# Side-chain swaps in a minibinder against a bacterial DUF1722 protein

The starting design was an 82-residue minibinder, and its target was a bacterial DUF1722 domain-containing protein.

Target sequence: MSGARSSGVFIKFHAEHKLLLMSHSEKHCRQMGILLAQAPGRSSLNELSKKYEVLLLDGLKCMATVKKHVNVLQHMLGYFRELITADEKKEMLDIISQYAKSDLPLIVPLTLFRHYVRKYGVKYLADQYYLNPHPAELILKNHA

Starting binder sequence: MKKSVYEKLKDFIEESGDDSEDEEDKLKDLILKEFGPEDSNAAFILIDLLEDVYEGTDEKFNKDKILLVLENFFDVFFEDED

This is the structural model for those sequences.
């Protein structure tokens, strides 16, 4: 961990957890990103790590809500930009809308997004913990 | 290739105006273009860090802050390879 305690380790961790963190608190997620992006040259990695962990813990204490999940799902559409067809984009938007109205559980839009990530090879989204099964176990037992 | 991309992005940032929403979107588009599809994961990581700085600071377009983000990102992702 000493050689891996560079800011790059935190940047990779932050990138992989970005959507998960956004589903809990977009405010804390943004503060964490700014912390990593603008760390002063004099800051030690120990001090950076302590600040990041405080923000992480505080952010994760915020409840993931339907509105926050809708925000994350809409954000994910941006990574598909010109890859998806207009019909595919409409399908994704329709499913998000049904989730927002509580007509569908969260697993439905997540499964659809995982399909398109696989279809189009969007590696950045494939690496997100938000789309991986382990965080989704709470989704299967709980409402979103 | 990586050094050439870094310098193109740096030049864009240094030549940009101070307070345009268009400059942020243009920078993101330039990053996606210059990294290409094979490096799109790294491009999105950089874009997300830049977005946090753009949206989180009172100075909409702070060149010094943006250049620091760029420098730190490329140092991290270039140190591993010759």
């Amino acid at each position: 961990m000493s050689g891996a305690r560079s800011s790059g380790v935190f940047i990779k961790f932050h990138a992989e957890h970005k959507l998960l963190l956004m589903s809990h608190s977009e405010k804390h997620c943004r503060q964490m990103g700014i912390l990593l992006a603008q760390a002063p040259g004099r800051s030690s990695l120990n001090e950076l790590s302590k600040k990041y962990e405080v923000l992480l813990l505080d952010g994760l204490k915020c409840m993931a809500t339907v509105k926050k999940h809708v925000n994350v799902l809409q954000h994910m559409l941006g990574y598909f930009r010109e890859l998806i067809t207009a019909d595919e984009k409409k399908e994704m938007l329709d499913i998000i809308s049904q989730y927002a109205k509580s007509d569908l559980p969260l697993i439905v839009p997540l499964t659809l997004f995982r399909h398109y990530v696989r279809k189009y090879g969007v590696k950045y989204l494939a690496d997100q913990y938000y789309l991986n099964p382990h965080p989704a176990e709470l989704i299967l037992k709980n409402h979103a | 290739m990586k050094k050439s991309v870094y310098e193109k992005l740096k030049d864009f940032i240094e030549e940009s105006g101070d307070d345009s929403e268009d400059e942020e979107d243009k920078l993101k588009d330039l990053i996606l273009k210059e990294f290409g599809p094979e490096d799109s994961n790294a491009a999105f990581i950089l874009i997300d860090l830049l977005e946090d700085v753009y949206e989180g600071t009172d100075e909409k377009f702070n060149k010094d802050k943006i250049l620091l983000v760029l420098e730190n990102f490329f140092d991290v992702f270039f140190e591993d390879e010759d």

The binder sat on a mostly helical patch of the target, using its third and fourth helices. Along helix 3, N41, F44 and I45 gathered around target Y124, while D48 lay against target K18 and hydrogen-bonded to target Y79 and Y124. Further along, L49 touched target A37, and D52 and E55 formed salt bridges with target K18 and R30, respectively. From helix 4, K65 and L68 met target Q38, V69 met target A37, and V76 rested on target G8.

All structures and binding outcomes here were computed, and none has been measured. In each round, swaps were made in the binder and compared with the baseline, meaning the best design up to that point.

## Round 1: E to G at position 59

Swapping E to G at position 59 left predicted binding essentially unchanged. This binder residue lay in a loop and had no consistent contact with the target in either form, so losing its charge and side chain removed nothing obvious from the interface. The starting design remained the baseline.

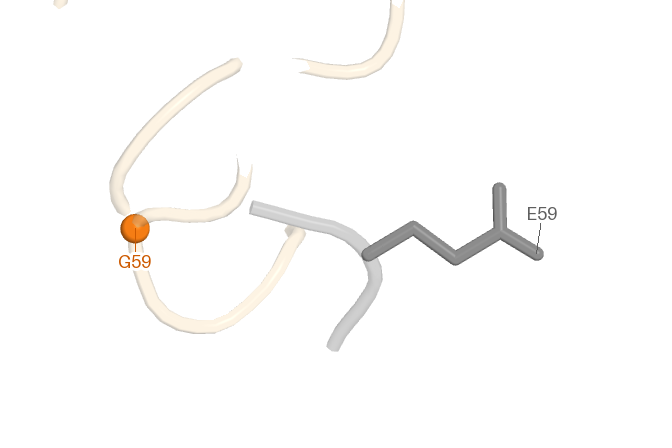
Binder E to G at position 59, with the old binder overlaid on the new pose and no target residue near enough to draw; close-ups show old side chains in gray, new ones in orange and target residues in blue. In every panel, a dashed line is a polar contact in that particular model; the description keeps to bonds found in a majority of the models.

## Round 2: E to D at position 55, L to F at position 68

Together, E to D at position 55 and L to F at position 68 were predicted to weaken binding. Binder E55 had paired with target R30, and L68 had leaned on target Q38. Aspartate keeps the charge with a shorter reach, while phenylalanine is bulkier and less flexible than leucine. Either could have spoiled the fit, but the variant had no reliable modelled placement to examine. Both swaps were dropped.

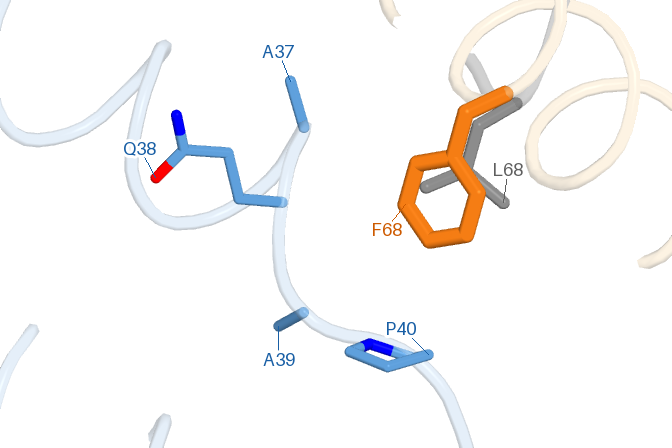
Binder L to F at position 68, with target A37, Q38, A39 and P40.

## Round 3: V to A at position 69

The swap of V to A at position 69 was expected to enhance affinity. Alanine kept the contact that valine had made from helix 4 to target A37. The backbones of binder K65 and D48 gained hydrogen bonds to target Q38 and K18, respectively, although binder N41 eased away from target Y124.

A plausible reading is that the smaller side chain let the helix settle closer to the target. Valine branches right beside the backbone, which can be awkward where two helices approach closely, and alanine also suits a helix better. This design became the baseline.

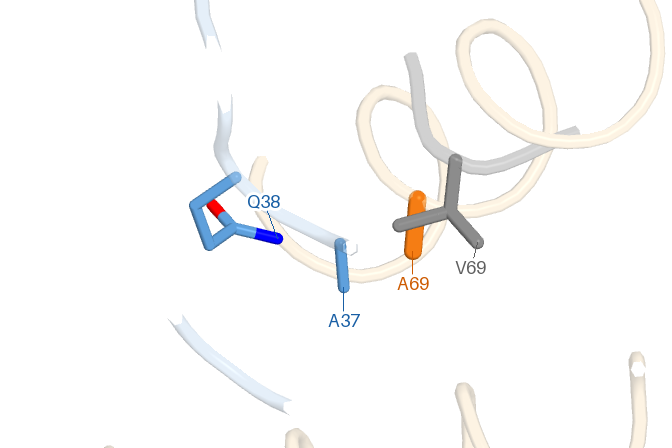
Binder V to A at position 69, with target A37 and Q38.

## Round 4: D to Q at position 80

With D to Q at position 80, expected affinity stayed about level. Neither side chain held a lasting contact with the target from this spot near the end of helix 4, which probably explains why the lost charge mattered so little. The swap was not kept.

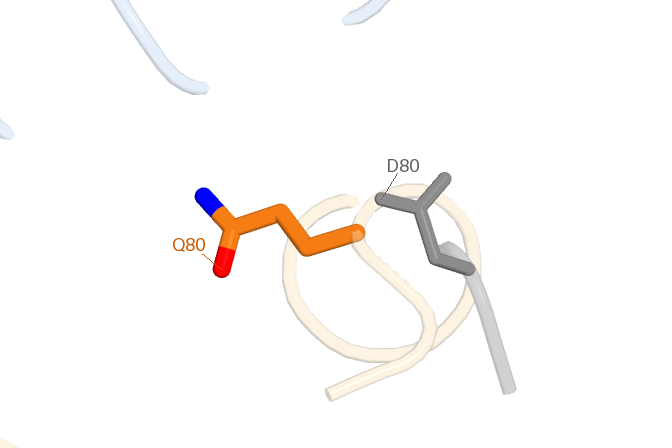
Binder D to Q at position 80, with the old binder overlaid on the new pose and no target residue within drawing range.

## Round 5: D to I at position 48, D to Q at position 52

Combining D to I at position 48 with D to Q at position 52 was predicted to weaken binding sharply. In the baseline, both binder aspartates lay against target K18. D48 also hydrogen-bonded to target Y79 and Y124, while D52 supplied the salt bridge to the lysine.

Isoleucine has no side-chain hydrogen-bonding group, and glutamine has no charge, so the pair probably dismantled this polar network. No dependable bound arrangement emerged, and the baseline stood.

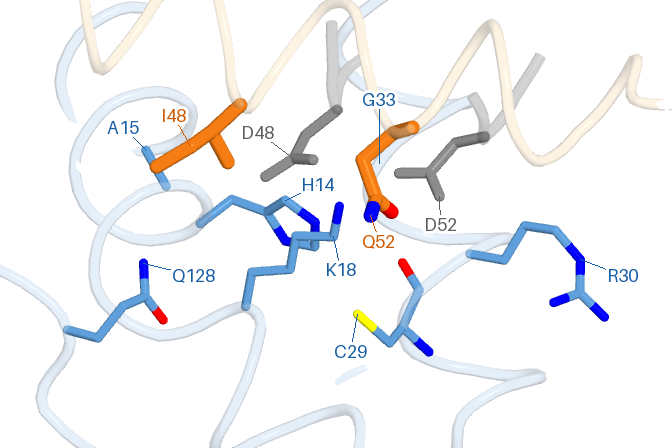
Binder D to I at position 48 and D to Q at position 52, with target H14, A15, K18, C29, R30, G33 and Q128.

## Round 6: D to M at position 19, D to Y at position 52

A large drop in affinity was expected from D to M at position 19 together with D to Y at position 52. Binder position 19, in a loop, stayed off the interface. Y52 hydrogen-bonded to target H14 and spread over target R30, G33 and I34, but gave up the salt bridge to target K18. Binder D48 took over that pairing, and L49 reached target I11.

Meanwhile, the backbone hydrogen bonds from binder D48 and K65 disappeared, as did the bond from binder N72 to the backbone of target A37. The large ring may have shifted the binder, costing more than its new contacts returned, though an effect of M19 cannot be excluded. Neither swap was kept.

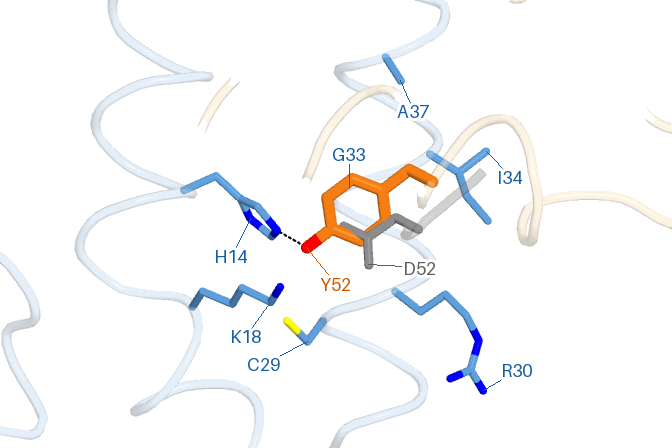
Binder D to Y at position 52, with target H14, K18, C29, R30, G33, I34 and A37.

## Round 7: L to A at position 32

Changing L to A at position 32 made little difference to predicted binding. The leucine, on binder helix 2, had touched target R81, and alanine no longer did. Elsewhere, binder N41 returned to target Y124 and binder E71 formed a salt bridge with target R5. Either the leucine contact was worth little or these gains offset it. The baseline did not change.

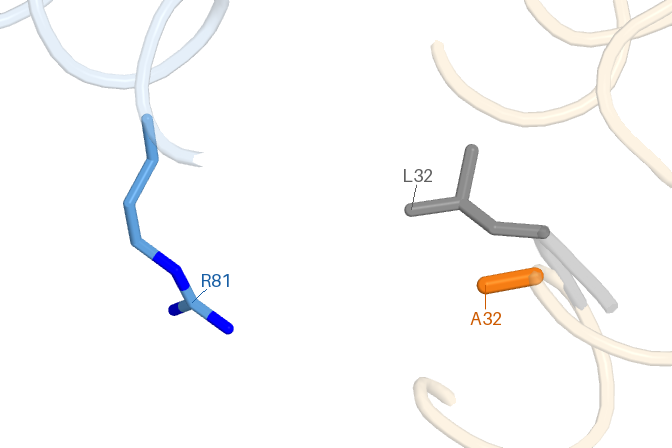
Binder L to A at position 32, with target R81.

## Round 8: D to P at position 29, E to D at position 55, N to E at position 72

The combination of D to P at position 29, E to D at position 55 and N to E at position 72 was expected to reduce affinity greatly. Binder D29 had formed a salt bridge with target R81, E55 had lain against target R30, and N72 had hydrogen-bonded to the backbone of target A37 and A39.

The variant could not be placed with any certainty, and there were several suspects. Proline removes the charge and can disrupt helix 2, aspartate shortens the reach at position 55, and glutamate cannot donate hydrogen bonds as asparagine does. All three were discarded.

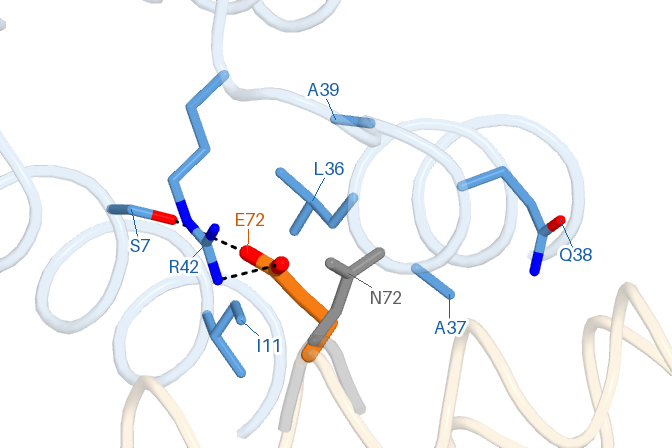
Binder N to E at position 72, with target S7, I11, L36, A37, Q38, A39 and R42.

## Round 9: E to Y at position 51

On its own, E to Y at position 51 was predicted to weaken binding. The glutamate on binder helix 3 had only grazed target H75, and the tyrosine found no stable partner. Such a small change in contacts does not explain the result. E51 stayed.

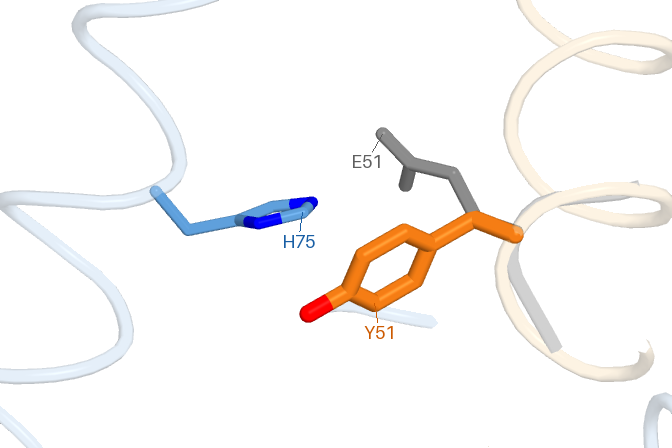
Binder E to Y at position 51, with target H75.

## Round 10: D to A at position 48

Replacing D with A at position 48 was expected to reduce affinity. Alanine still touched target K18, but the hydrogen bonds to target Y79 and Y124 were gone, along with the backbone bond to K18.

This swap isolated one of the positions changed in round 5. Both results fit the idea that the site needs a polar group able to accept hydrogen bonds from the tyrosines, which neither alanine nor isoleucine offers. The baseline kept D48.

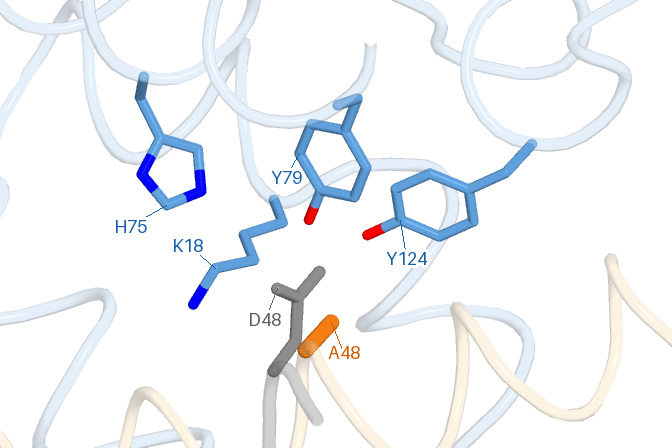
Binder D to A at position 48, with target K18, H75, Y79 and Y124.

## Round 11: K to G at position 65, N to S at position 72

Predicted binding weakened substantially with K to G at position 65 and N to S at position 72. Binder K65 had lain along target Q38 and bonded to it through its backbone, while N72 had held the backbone of target A37 and A39.

Glycine removes side-chain contact and tends to loosen a helix, and serine may be too short to stand in for asparagine. With no trustworthy pose, these remained inferences, and both swaps were set aside.

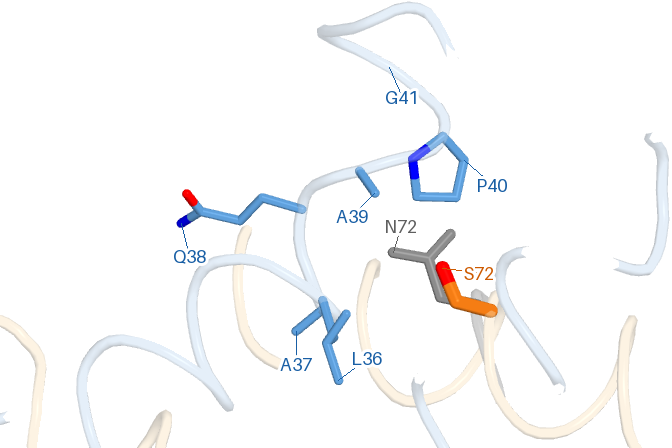
Binder N to S at position 72, with target L36, A37, Q38, A39, P40 and G41.

## Round 12: N to T at position 41, L to I at position 50, V to A at position 76

Made together, N to T at position 41, L to I at position 50 and V to A at position 76 were predicted to strengthen binding. Binder N41 had only skimmed the area around target Y124, whereas T41 sat against that tyrosine and hydrogen-bonded to its backbone. Position 50 stayed out of contact. A76 traded valine's contact with target G8 for light touches on target A4, S7, G8 and I11.

Binder L49 also reached target I11, while D48 lost its backbone bond to target K18. The threonine hydrogen bond is an appealing explanation, but no swap was tested separately. All three entered the baseline.

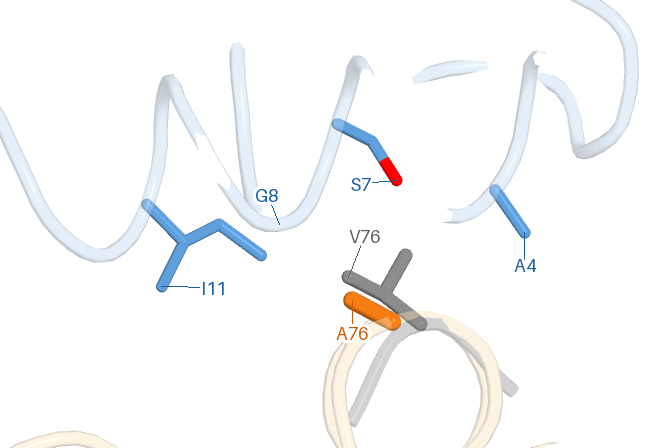
Binder V to A at position 76, with target A4, S7, G8 and I11.

## Round 13: L to S at position 68, A to F at position 76, E to I at position 79

Affinity was expected to fall with L to S at position 68, A to F at position 76 and E to I at position 79. Binder S68 exchanged leucine's contact with target Q38 for a hydrogen bond to the backbone of target A37. Despite its size, F76 merely brushed target S7, G8 and L48. I79 lost glutamate's contact with target A4 and only just reached target G8.

Binder N72 gained a bond to the backbone of target L36, but L49 came off target A37. The new hydrogen bonds apparently did not compensate for looser packing, and the set was dropped.

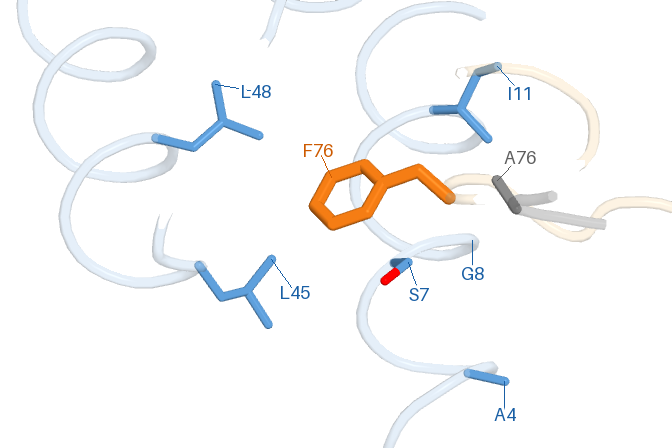
Binder A to F at position 76, with target A4, S7, G8, I11, L45 and L48.

## Round 14: F to E at position 44

Swapping F to E at position 44 was predicted to leave binding much as it was. Glutamate still lay against target Y79 and Y124, as the ring had, and added a salt bridge with target R81. Binder E55 lost its salt bridge with target R30. An aromatic ring therefore seemed dispensable here, perhaps because the nearby arginine could accommodate an acid. The baseline retained F44.

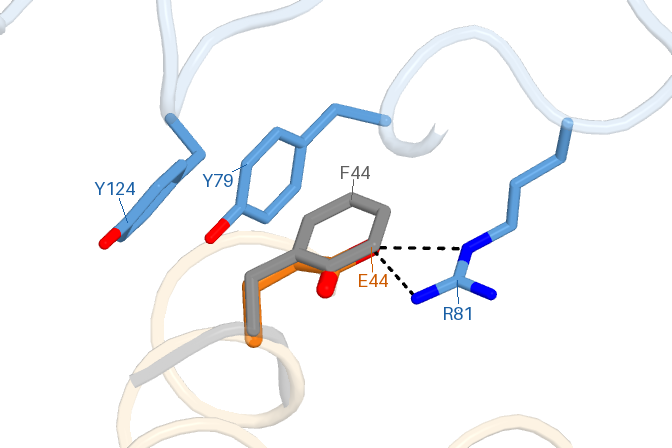
Binder F to E at position 44, with target Y79, R81 and Y124.

## Round 15: E to K at position 55, F to L at position 77

The pairing of E to K at position 55 with F to L at position 77 was expected to enhance affinity. Binder E55 had formed a salt bridge with target R30, but it also sat near the negatively charged target E26. Lysine kept the contact with R30 while losing both the salt bridge and that repulsion. L77 covered target G8 and I11 as phenylalanine had, and binder A76 settled onto target S7.

Relief of the repulsion, a closer fit from the smaller leucine, or both could account for the gain. Both swaps were carried forward.

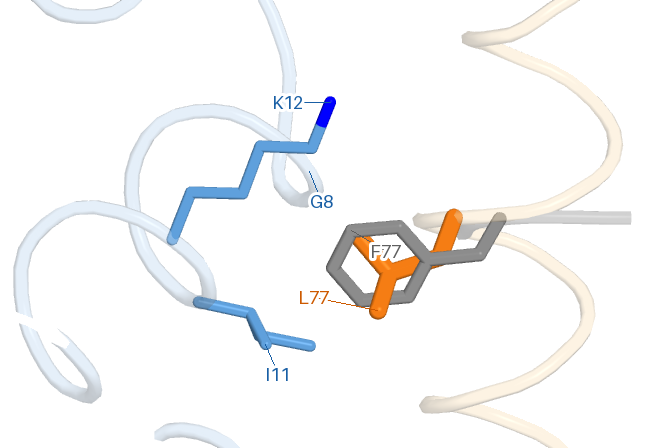
Binder F to L at position 77, with target G8, I11 and K12.

## Round 16: L to G at position 49, D to I at position 52

Introducing L to G at position 49 and D to I at position 52 was predicted to weaken binding severely. Binder L49 had covered a nonpolar patch of target I11, G33 and A37, and D52 had paired with target K18. Glycine would leave that patch uncovered and destabilize helix 3, while isoleucine cannot balance a lysine's charge. The model gave no convincing complex to separate these effects, and the baseline stood.

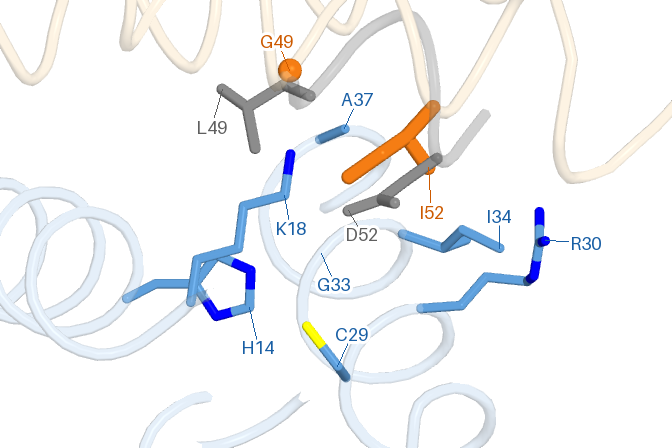
Binder D to I at position 52 and L to G at position 49, with target H14, K18, C29, R30, G33, I34 and A37.

## The resulting design and what the target favors

The best design came from round 15. It differed from the start by carrying T41, I50, K55, A69, A76 and L77, had a confidently modelled interface, and was predicted to bind far more strongly.

Final binder sequence: MKKSVYEKLKDFIEESGDDSEDEEDKLKDLILKEFGPEDSTAAFILIDLIEDVYKGTDEKFNKDKILLALENFFDALFEDED

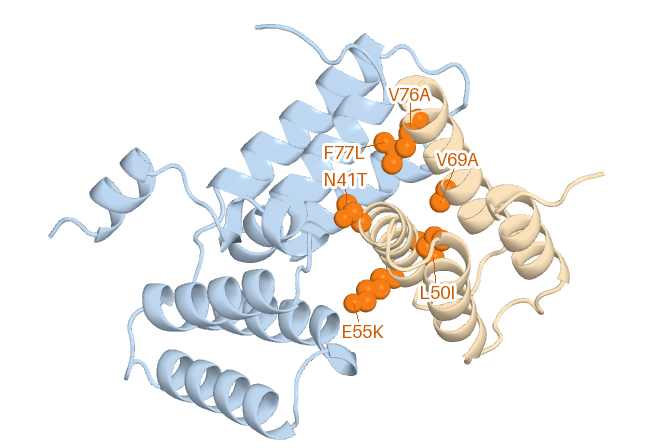
The whole final complex, with the target in pale blue, the binder in pale orange and the side chains that differ from the start as orange spheres.

On binder helix 3, the predictions favor short acidic side chains at positions 48 and 52, serving target Y79, Y124 and K18. The evidence for D48 was direct, while D52 was only replaced alongside other residues, each time with a large predicted loss. The preferred design also had nonpolar I45 against target A15, L49 over target I11, G33 and A37, and T41 bonded to the backbone of target Y124. Position 44 accepted phenylalanine or glutamate, and position 55 accommodated lysine near target E26 and R30.

On binder helix 4, the predictions favor a close fit, most clearly with alanine at position 69 against target A37. Results from combined swaps also support keeping K65 and L68 along target Q38, N72 as a hydrogen-bonding partner for the target backbone, and modest nonpolar side chains at positions 76 and 77 over target S7, G8 and I11.

The predictions argue against removing the acids near target K18 and against tyrosine at binder position 51. More tentatively, since these came in combinations, they discourage new aromatic rings at binder positions 52, 68 and 76, and glycine or proline within the contacting helices.